# Designing an antibody Fv against YqfC

The target is sporulation protein YqfC from Bacillota: MVGEKEGKRWQQVAADFFELPREIILDLPRLTLIGKMQCLLENHRGVIEYTSERVRIAVNDGEIVIRGESLVIRCLASEEISIDGTICSIHYEG

The starting Fv, with its heavy chain (HC) and light chain (LC) each numbered sequentially: VH: QVQLVQSGAEVKKPGASVKVSCKASGYTSTSLLIHWVRQAPGQRLEWMGDIFIDTGFKGYNQKFKGRVTITRDTSASTAYMELSSLRSEDTAVYYCARDKHASYPSWGQGTLVTVSS VL: DIVMTQSPLSLPVTPGEPASISCRSRQSLLHFVGINYLAWYLQKPGQSPQLLIYKASNRASGVPDRFSGSGSGTDFTLKISRVEAEDVGVYYCFQHFVPPHTFGGGTKLEIK

Predicted starting complex, target first:
């Protein structure tokens, strides 16, 4: 949102945000959840650790840590990872 | 654009081991996931396992459990596949392939491993 | 392991005519986000496999538009609208949904 009166730093930051290059946004990790049973993580940098209670995944600026029960990696590819199970928490650690 | 260059052909006796290398070049991807796939003469392709070069996380086809070891050298962008206790039925062309979009758009040239007494 | 079954095993085709290859998986390859983790490869004589189609219907870079993939779940089809002599080889379907990743038995396309 951009205003005329230079409440400028805030609205200028908002305007700059809306004009961020699309390639920066497309390189960000994107997580899709179906309830707490399934997730798909896109734009990851590889799996670091996988147990039935924890999956640690490298991303551009750190790690995403998924904790739960009976976690299973279903699909594992260079750009996406699918995890099934009971998901208890998701942390972005960076 | 990504090129995968494998080590040369090998002739081995039963019971020996073989280690095949796969060097990736022309690569600036967000992650490097290398798969190993073999093809015996006249047979279908058979997935053996994979490894993330950066993290070292790896997976194996259970069929080869105990005989296959997949490793990497991150600084050289190189993956390795070692198959031990070789048998004549392990005679095959061994390929490495780079994962992208859950598929293999880049393959190495193949390494023929011949196991004969 | 997900068994992948192709038909036909051999496919003689007159140049310029269409061709169709079927692949069935014993289990669904459809992810909850709507992605089918199926790919098609062509292996020409003496060469490494080359990717044709990924995620069931997307053509890989450099693949002619006469190649198309379709299907979902357990039934998939590769079509070649007009076969050319350079299309000779063995076609494999491939699932990247659940390890161990598995290939079909192959369909040998020949010019008759």
């Amino acid at each position: 949102m951009v205003g005329e009166k230079e409440g400028k730093r805030w609205q200028q930051v908002a305007a700059d945000f809306f004009e961020l290059p699309r390639e920066i946004i497309l390189d960000l990790p994107r997580l899709t959840l179906i309830g707490k049973m399934q997730c798909l993580l896109e734009n990851h940098r590889g799996v670091i650790e996988y147990t039935s209670e924890r999956v640690r995944i490298a991303v551009n600026d750190g790690e995403i840590v998924i904790r739960g029960e009976s976690l299973v990696i279903r699909c594992l590819a260079s750009e996406e990872i699918s995890i099934d199970g009971t998901i208890c928490s998701i942390h972005y650690e960076g | 654009q990504v090129q995968l260059v494998q080590s040369g052909a090998e002739v081995k006796k039963p019971g020996a081991s073989v280690k095949v290398s796969c060097k990736a070049s022309g690569y600036t991807s967000t992650s490097l996931l290398i798969h190993w796939v073999r093809q015996a003469p006249g047979q279908r392709l058979e997935w053996m396992g994979d490894i993330f070069i950066d993290t070292g996380f790896k997976g194996y086809n259970q069929k080869f459990k105990g005989r296959v070891t997949i490793t990497r050298d991150t600084s050289a962008s190189t993956a390795y596949m070692e198959l031990s206790s070789l048998r004549s039925e392990d005679t095959a062309v061994y390929y490495c392939a780079r994962d992208k979009h859950a598929s293999y758009p880049s393959w190495g040239q193949g390494t023929l491993v011949t196991v004969s007494s | 392991d997900i068994v992948m079954t192709q038909s036909p095993l051999s496919l003689p085709v007159t140049p310029g005519e269409p061709a169709s290859i079927s692949c069935r998986s014993r289990q669904s390859l459809l992810h909850f986000v709507g992605i089918n983790y199926l790919a098609w490869y062509l292996q020409k004589p003496g060469q490494s496999p080359q990717l044709l189609i990924y995620k069931a219907s997307n053509r890989a870079s450099g693949v002619p538009d006469r190649f198309s993939g379709s299907g979902s779940g357990t039934d998939f089809t590769l079509k070649i609208s007009r076969v050319e002599a350079e299309d000779v080889g063995v076609y494999y379907c491939f699932q990247h949904f659940v390890p161990p990743h598995t290939f079909g038995g192959g369909t040998k396309l020949e010019i008759k």

Every structure here is a prediction, and every binding outcome is computed from those structures rather than measured.

1. The first candidate, HC F57M, is a predicted loss. In CDR-H2, the phenylalanine rests against target V47, Y50 and L76. Methionine keeps the first two but lets go of L76, and LC H96 loses touch with target A77. A flexible chain probably fills this space less well than a flat ring.

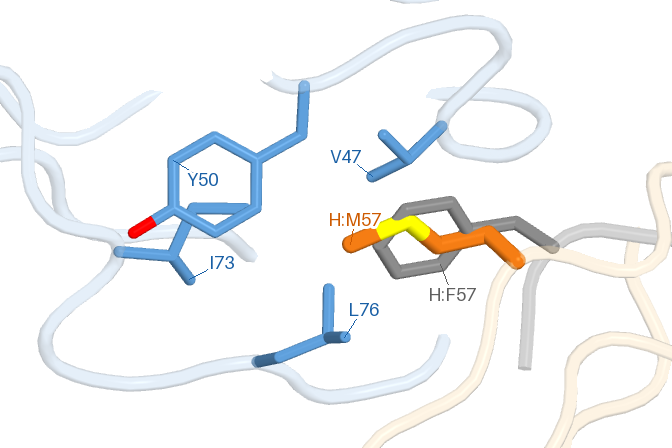
HC F57M near target V47, Y50, I73 and L76, with the old side chain in gray, the new one in orange and target residues in blue. Throughout, dashed lines are the polar contacts of just the one model drawn; the text follows the consensus of the predictions, so the two can differ.

2. HC D50Y brings a predicted gain and becomes the incumbent. The aspartate, also in CDR-H2, has no stable contact with the target. Tyrosine reaches target L76, and HC L33 now meets that leucine too. An aromatic ring is a natural partner for this hydrophobic loop residue, which likely explains the improvement.

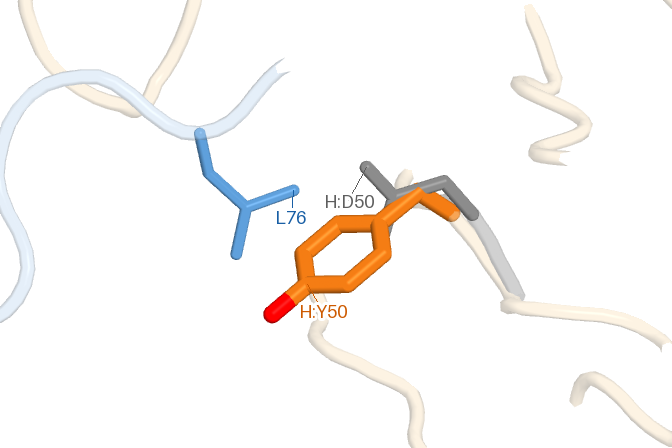
HC D50Y beside target L76.

3. Pairing HC T55L with LC F32Y leaves predicted binding about level, so the incumbent stays. Leucine cannot make the threonine's hydrogen bond to the target V47 backbone and leans on G46 instead, while HC F52 also loses V47. In CDR-L1, tyrosine keeps only target Q38 of the phenylalanine's partners, dropping I34 and C39. These thinner contacts do not explain the even result.

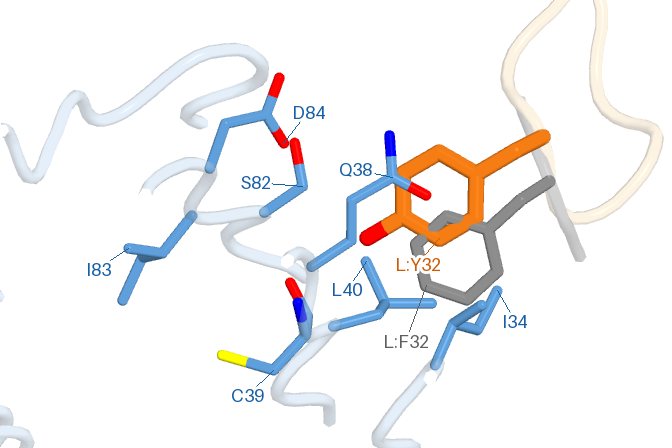
LC F32Y among target I34, Q38, C39, L40 and D84.

4. HC F57I with LC F32W comes out as a predicted loss. Isoleucine holds target V47 but trades Y50 for I48. Tryptophan keeps the old ring's partners and adds target T32 and L40, while a backbone hydrogen bond between LC F97 and target C75 disappears. Removing the HC F57 ring is a plausible culprit, given candidate 1, but the pair cannot settle that.

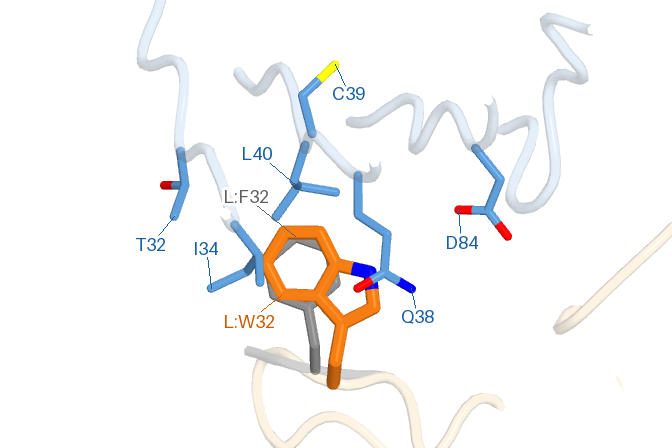
LC F32W with target T32, I34, Q38, C39 and L40.

5. HC D54N with LC F32W yields a predicted gain, and both mutations join the incumbent. In CDR-H2, the aspartate has no lasting contact, whereas asparagine, whose amide can act as a donor, hydrogen-bonds to the target R45 backbone. Tryptophan covers target I34, Q38 and C39 and extends to L40. LC H31 gives up L40, and the LC F97 backbone bond goes again. Either mutation, or both, could be responsible for the gain.

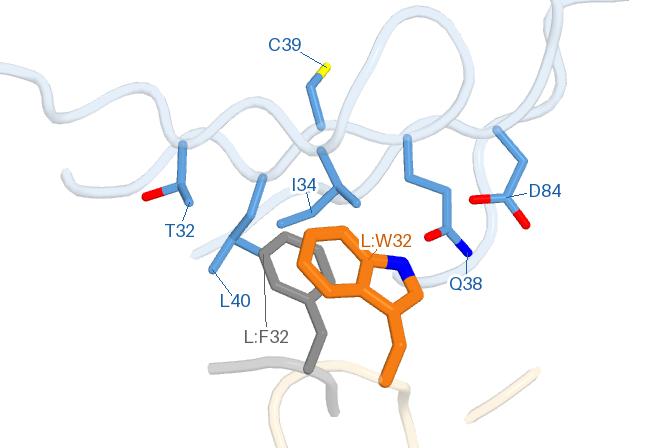
LC F32W near target I34, Q38, C39, L40 and D84.

6. LC F97G makes no appreciable predicted difference and is not kept. This CDR-L3 phenylalanine only grazes target R74 and C75, and glycine still brushes R74. Elsewhere, LC W32 picks up a hydrogen bond to target D84. The ring at LC 97 seems to contribute little in this design.

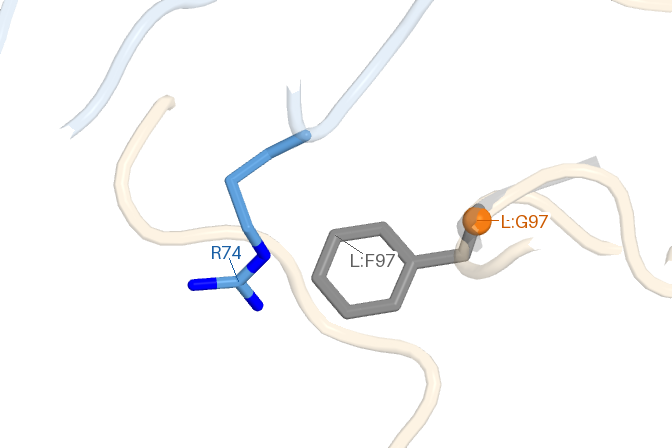
LC F97G beside target R74.

7. For LC H31Y, the result is a predicted loss. The CDR-L1 histidine both touches target S82 and hydrogen-bonds to it. The longer tyrosine stays against S82 but bonds to target D84 instead, and LC H96 slips off target A77. The new bond may not make up for what is displaced.

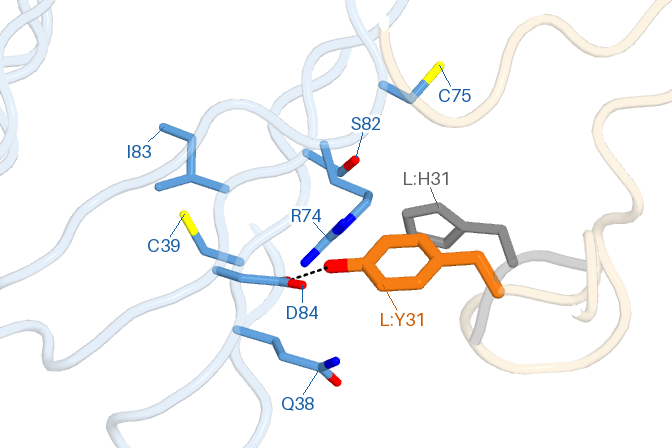
LC H31Y near target R74, C75, S82 and D84.

8. Combining LC H31Y with LC P100L produces a predicted tie, leaving the incumbent in place. Tyrosine again switches the hydrogen bond from target S82 to D84, though this time the LC H96 contact is not lost. Neither proline nor leucine at LC 100 engages the target steadily. The leucine may offset the tyrosine's cost indirectly, perhaps through the shape of CDR-L3.

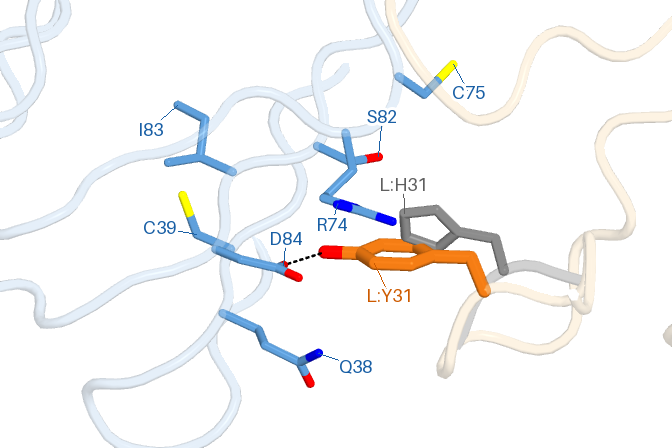
LC H31Y with target Q38, C39, S82 and D84.

9. The reversion HC Y50D registers a predicted loss. Aspartate makes none of the tyrosine's contact with target L76, and HC L33 parts from that leucine as well. This mirrors candidate 2 and strengthens the case that covering L76 matters.

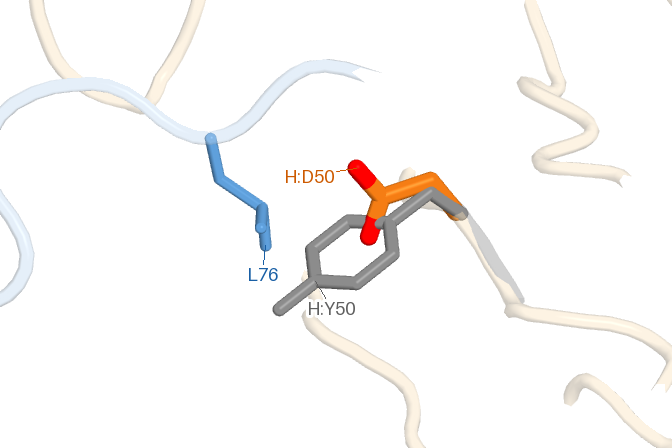
HC Y50D beside target L76.

10. HC K58T together with LC V33W gives a predicted gain, making this candidate the incumbent. HC 58, in CDR-H2, has no steady target contact as either residue. In CDR-L1, valine reaches only target L40, while tryptophan spans L40, C75 and S82. LC H31 leaves S82, hydrogen bond included, and settles against C75. The broad ring lying across the target's strands is the more visible explanation, though the threonine may also contribute.

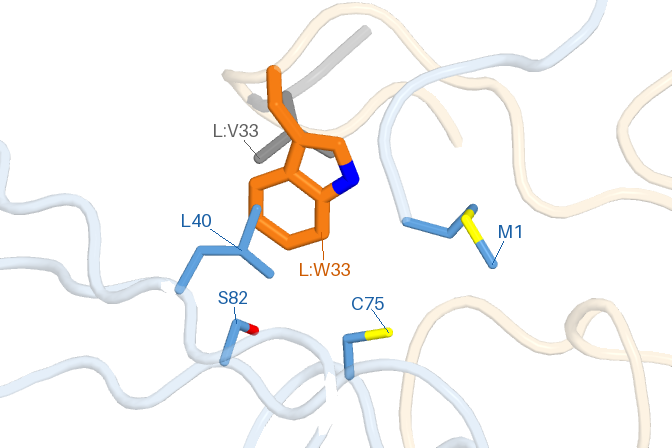
LC V33W with target L40, C75 and S82.

11. With HC Y50R and LC Y37T, the design takes a predicted loss. Arginine still touches target L76, but HC L33 no longer does. In CDR-L1, the tyrosine lies against target C75 and E80 and hydrogen-bonds to E80, and the short threonine does none of this. HC F57 also loses target E49, and LC W32 loses target T32. Both mutations remove an aromatic ring, and their costs cannot be separated.

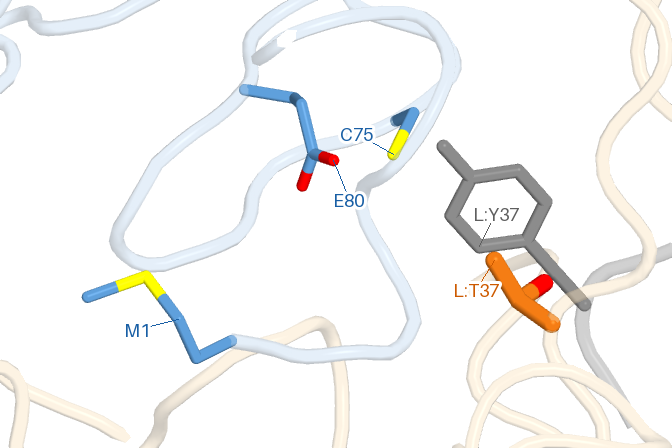
LC Y37T near target C75 and E80.

12. HC F52L plus HC N54D leads to a large predicted loss. The CDR-H2 phenylalanine bridges two target loops, touching H44, G46 and V47 on one and L76 on the other. Leucine retains just G46 and V47, and aspartate forfeits the hydrogen bond to the target R45 backbone. Neighboring contacts shuffle, with HC F57 picking up target L76 and HC D99 no longer packed against target S78. Weakening two adjacent holds at once may account for the size of the drop.

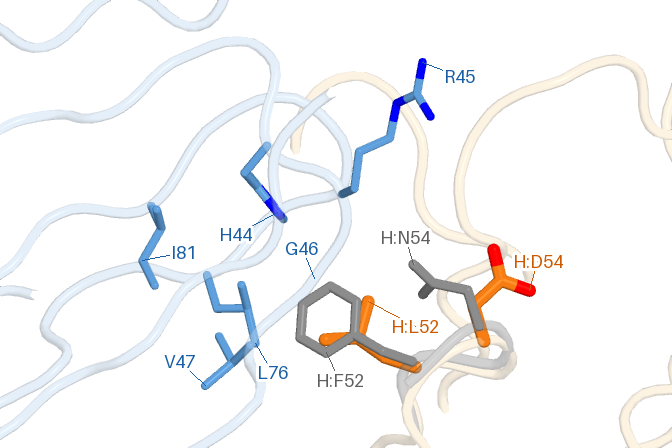
HC F52L and HC N54D with target H44, R45, G46, V47 and L76.

13. HC D99N carries a large predicted loss. This CDR-H3 aspartate sits close to target E79, so neutralizing it might look helpful. But it also nestles against target A77 and S78 and makes several hydrogen bonds with S78. Asparagine keeps the A77 contact and the bonds involving backbone, yet loses the packing on S78 and the bond to its side chain. LC W32 also releases target T32 and L40. The carboxylate's grip on the serine appears to outweigh any repulsion from E79.

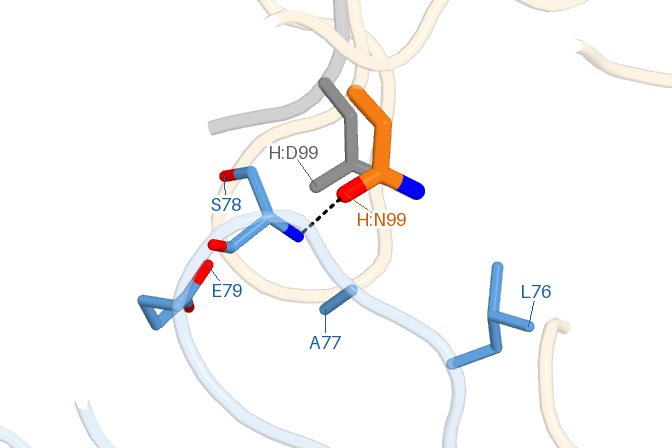
HC D99N against target L76, A77, S78 and E79.

14. LC W33L shows a predicted loss. Like the original valine, leucine reaches target L40 but not C75 or S82. LC H31 regains its hydrogen bond to S82 while leaving C75, and LC Y37 stops packing against target E80. Since only LC 33 is mutated, this supports a real role for the tryptophan's breadth in candidate 10.

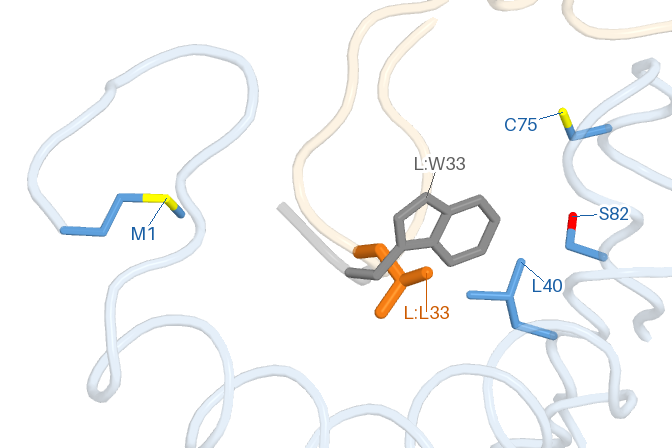
LC W33L with target L40, C75 and S82.

15. HC T55F results in a predicted loss. Threonine touches target V47 and I48 and hydrogen-bonds to the V47 backbone. Phenylalanine contacts target G46, I48 and A58 but cannot make that bond, and HC N54 loses its own bond to target R45. Leucine also gave up the V47 bond in candidate 3 without a net penalty, albeit alongside another mutation, so the bulky ring disturbing its neighbor may be the greater problem.

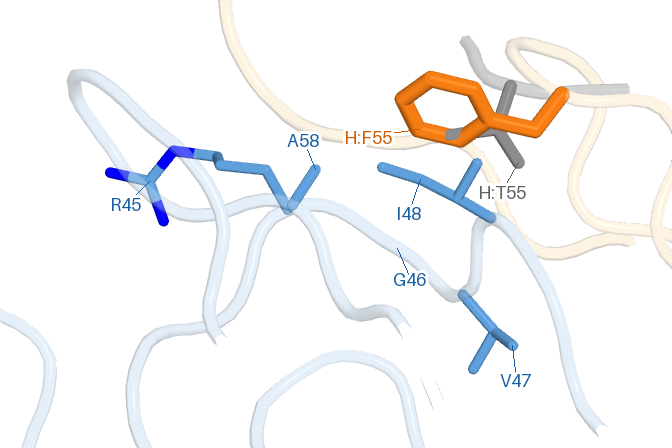
HC T55F near target R45, G46, V47, I48 and A58.

The best design overall is candidate 10, which carries HC D50Y, D54N and K58T with LC F32W and V33W. It shows a large predicted gain over the start, and its interface is modelled with confidence.

Its sequence is: VH: QVQLVQSGAEVKKPGASVKVSCKASGYTSTSLLIHWVRQAPGQRLEWMGYIFINTGFTGYNQKFKGRVTITRDTSASTAYMELSSLRSEDTAVYYCARDKHASYPSWGQGTLVTVSS VL: DIVMTQSPLSLPVTPGEPASISCRSRQSLLHWWGINYLAWYLQKPGQSPQLLIYKASNRASGVPDRFSGSGSGTDFTLKISRVEAEDVGVYYCFQHFVPPHTFGGGTKLEIK

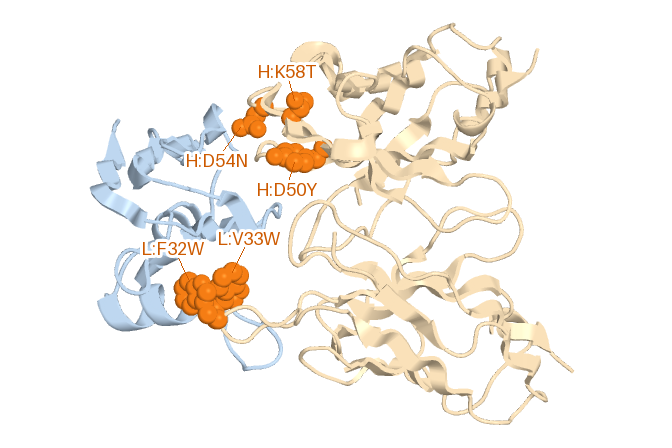
The final complex, with the target in pale blue, the binder in pale orange and side chains that differ from the start as orange spheres.

Against YqfC, the predictions favor aromatic coverage anchored by short polar side chains. On the target loop from L76 to E79, they most clearly prefer aspartate at HC 99 to hold S78 and tyrosine at HC 50 to cover L76. Around target H44 to Y50, they favor phenylalanine at HC 57 and a small threonine at HC 55, which bonds to the backbone. HC F52 and the backbone-bonding HC N54 also look worth keeping, though neither is tested alone.

On the target's strands, the predictions favor tryptophan at LC 33 across L40, C75 and S82. Tryptophan at LC 32 and tyrosine at LC 37 fit the same pattern, with evidence only from paired mutations, while the ring at LC 97 appears dispensable. The changes to avoid are shrinking the well-packed aromatics, putting a bulky ring at HC 55, introducing LC H31Y on its own, and neutralizing HC D99 simply because a like charge lies nearby.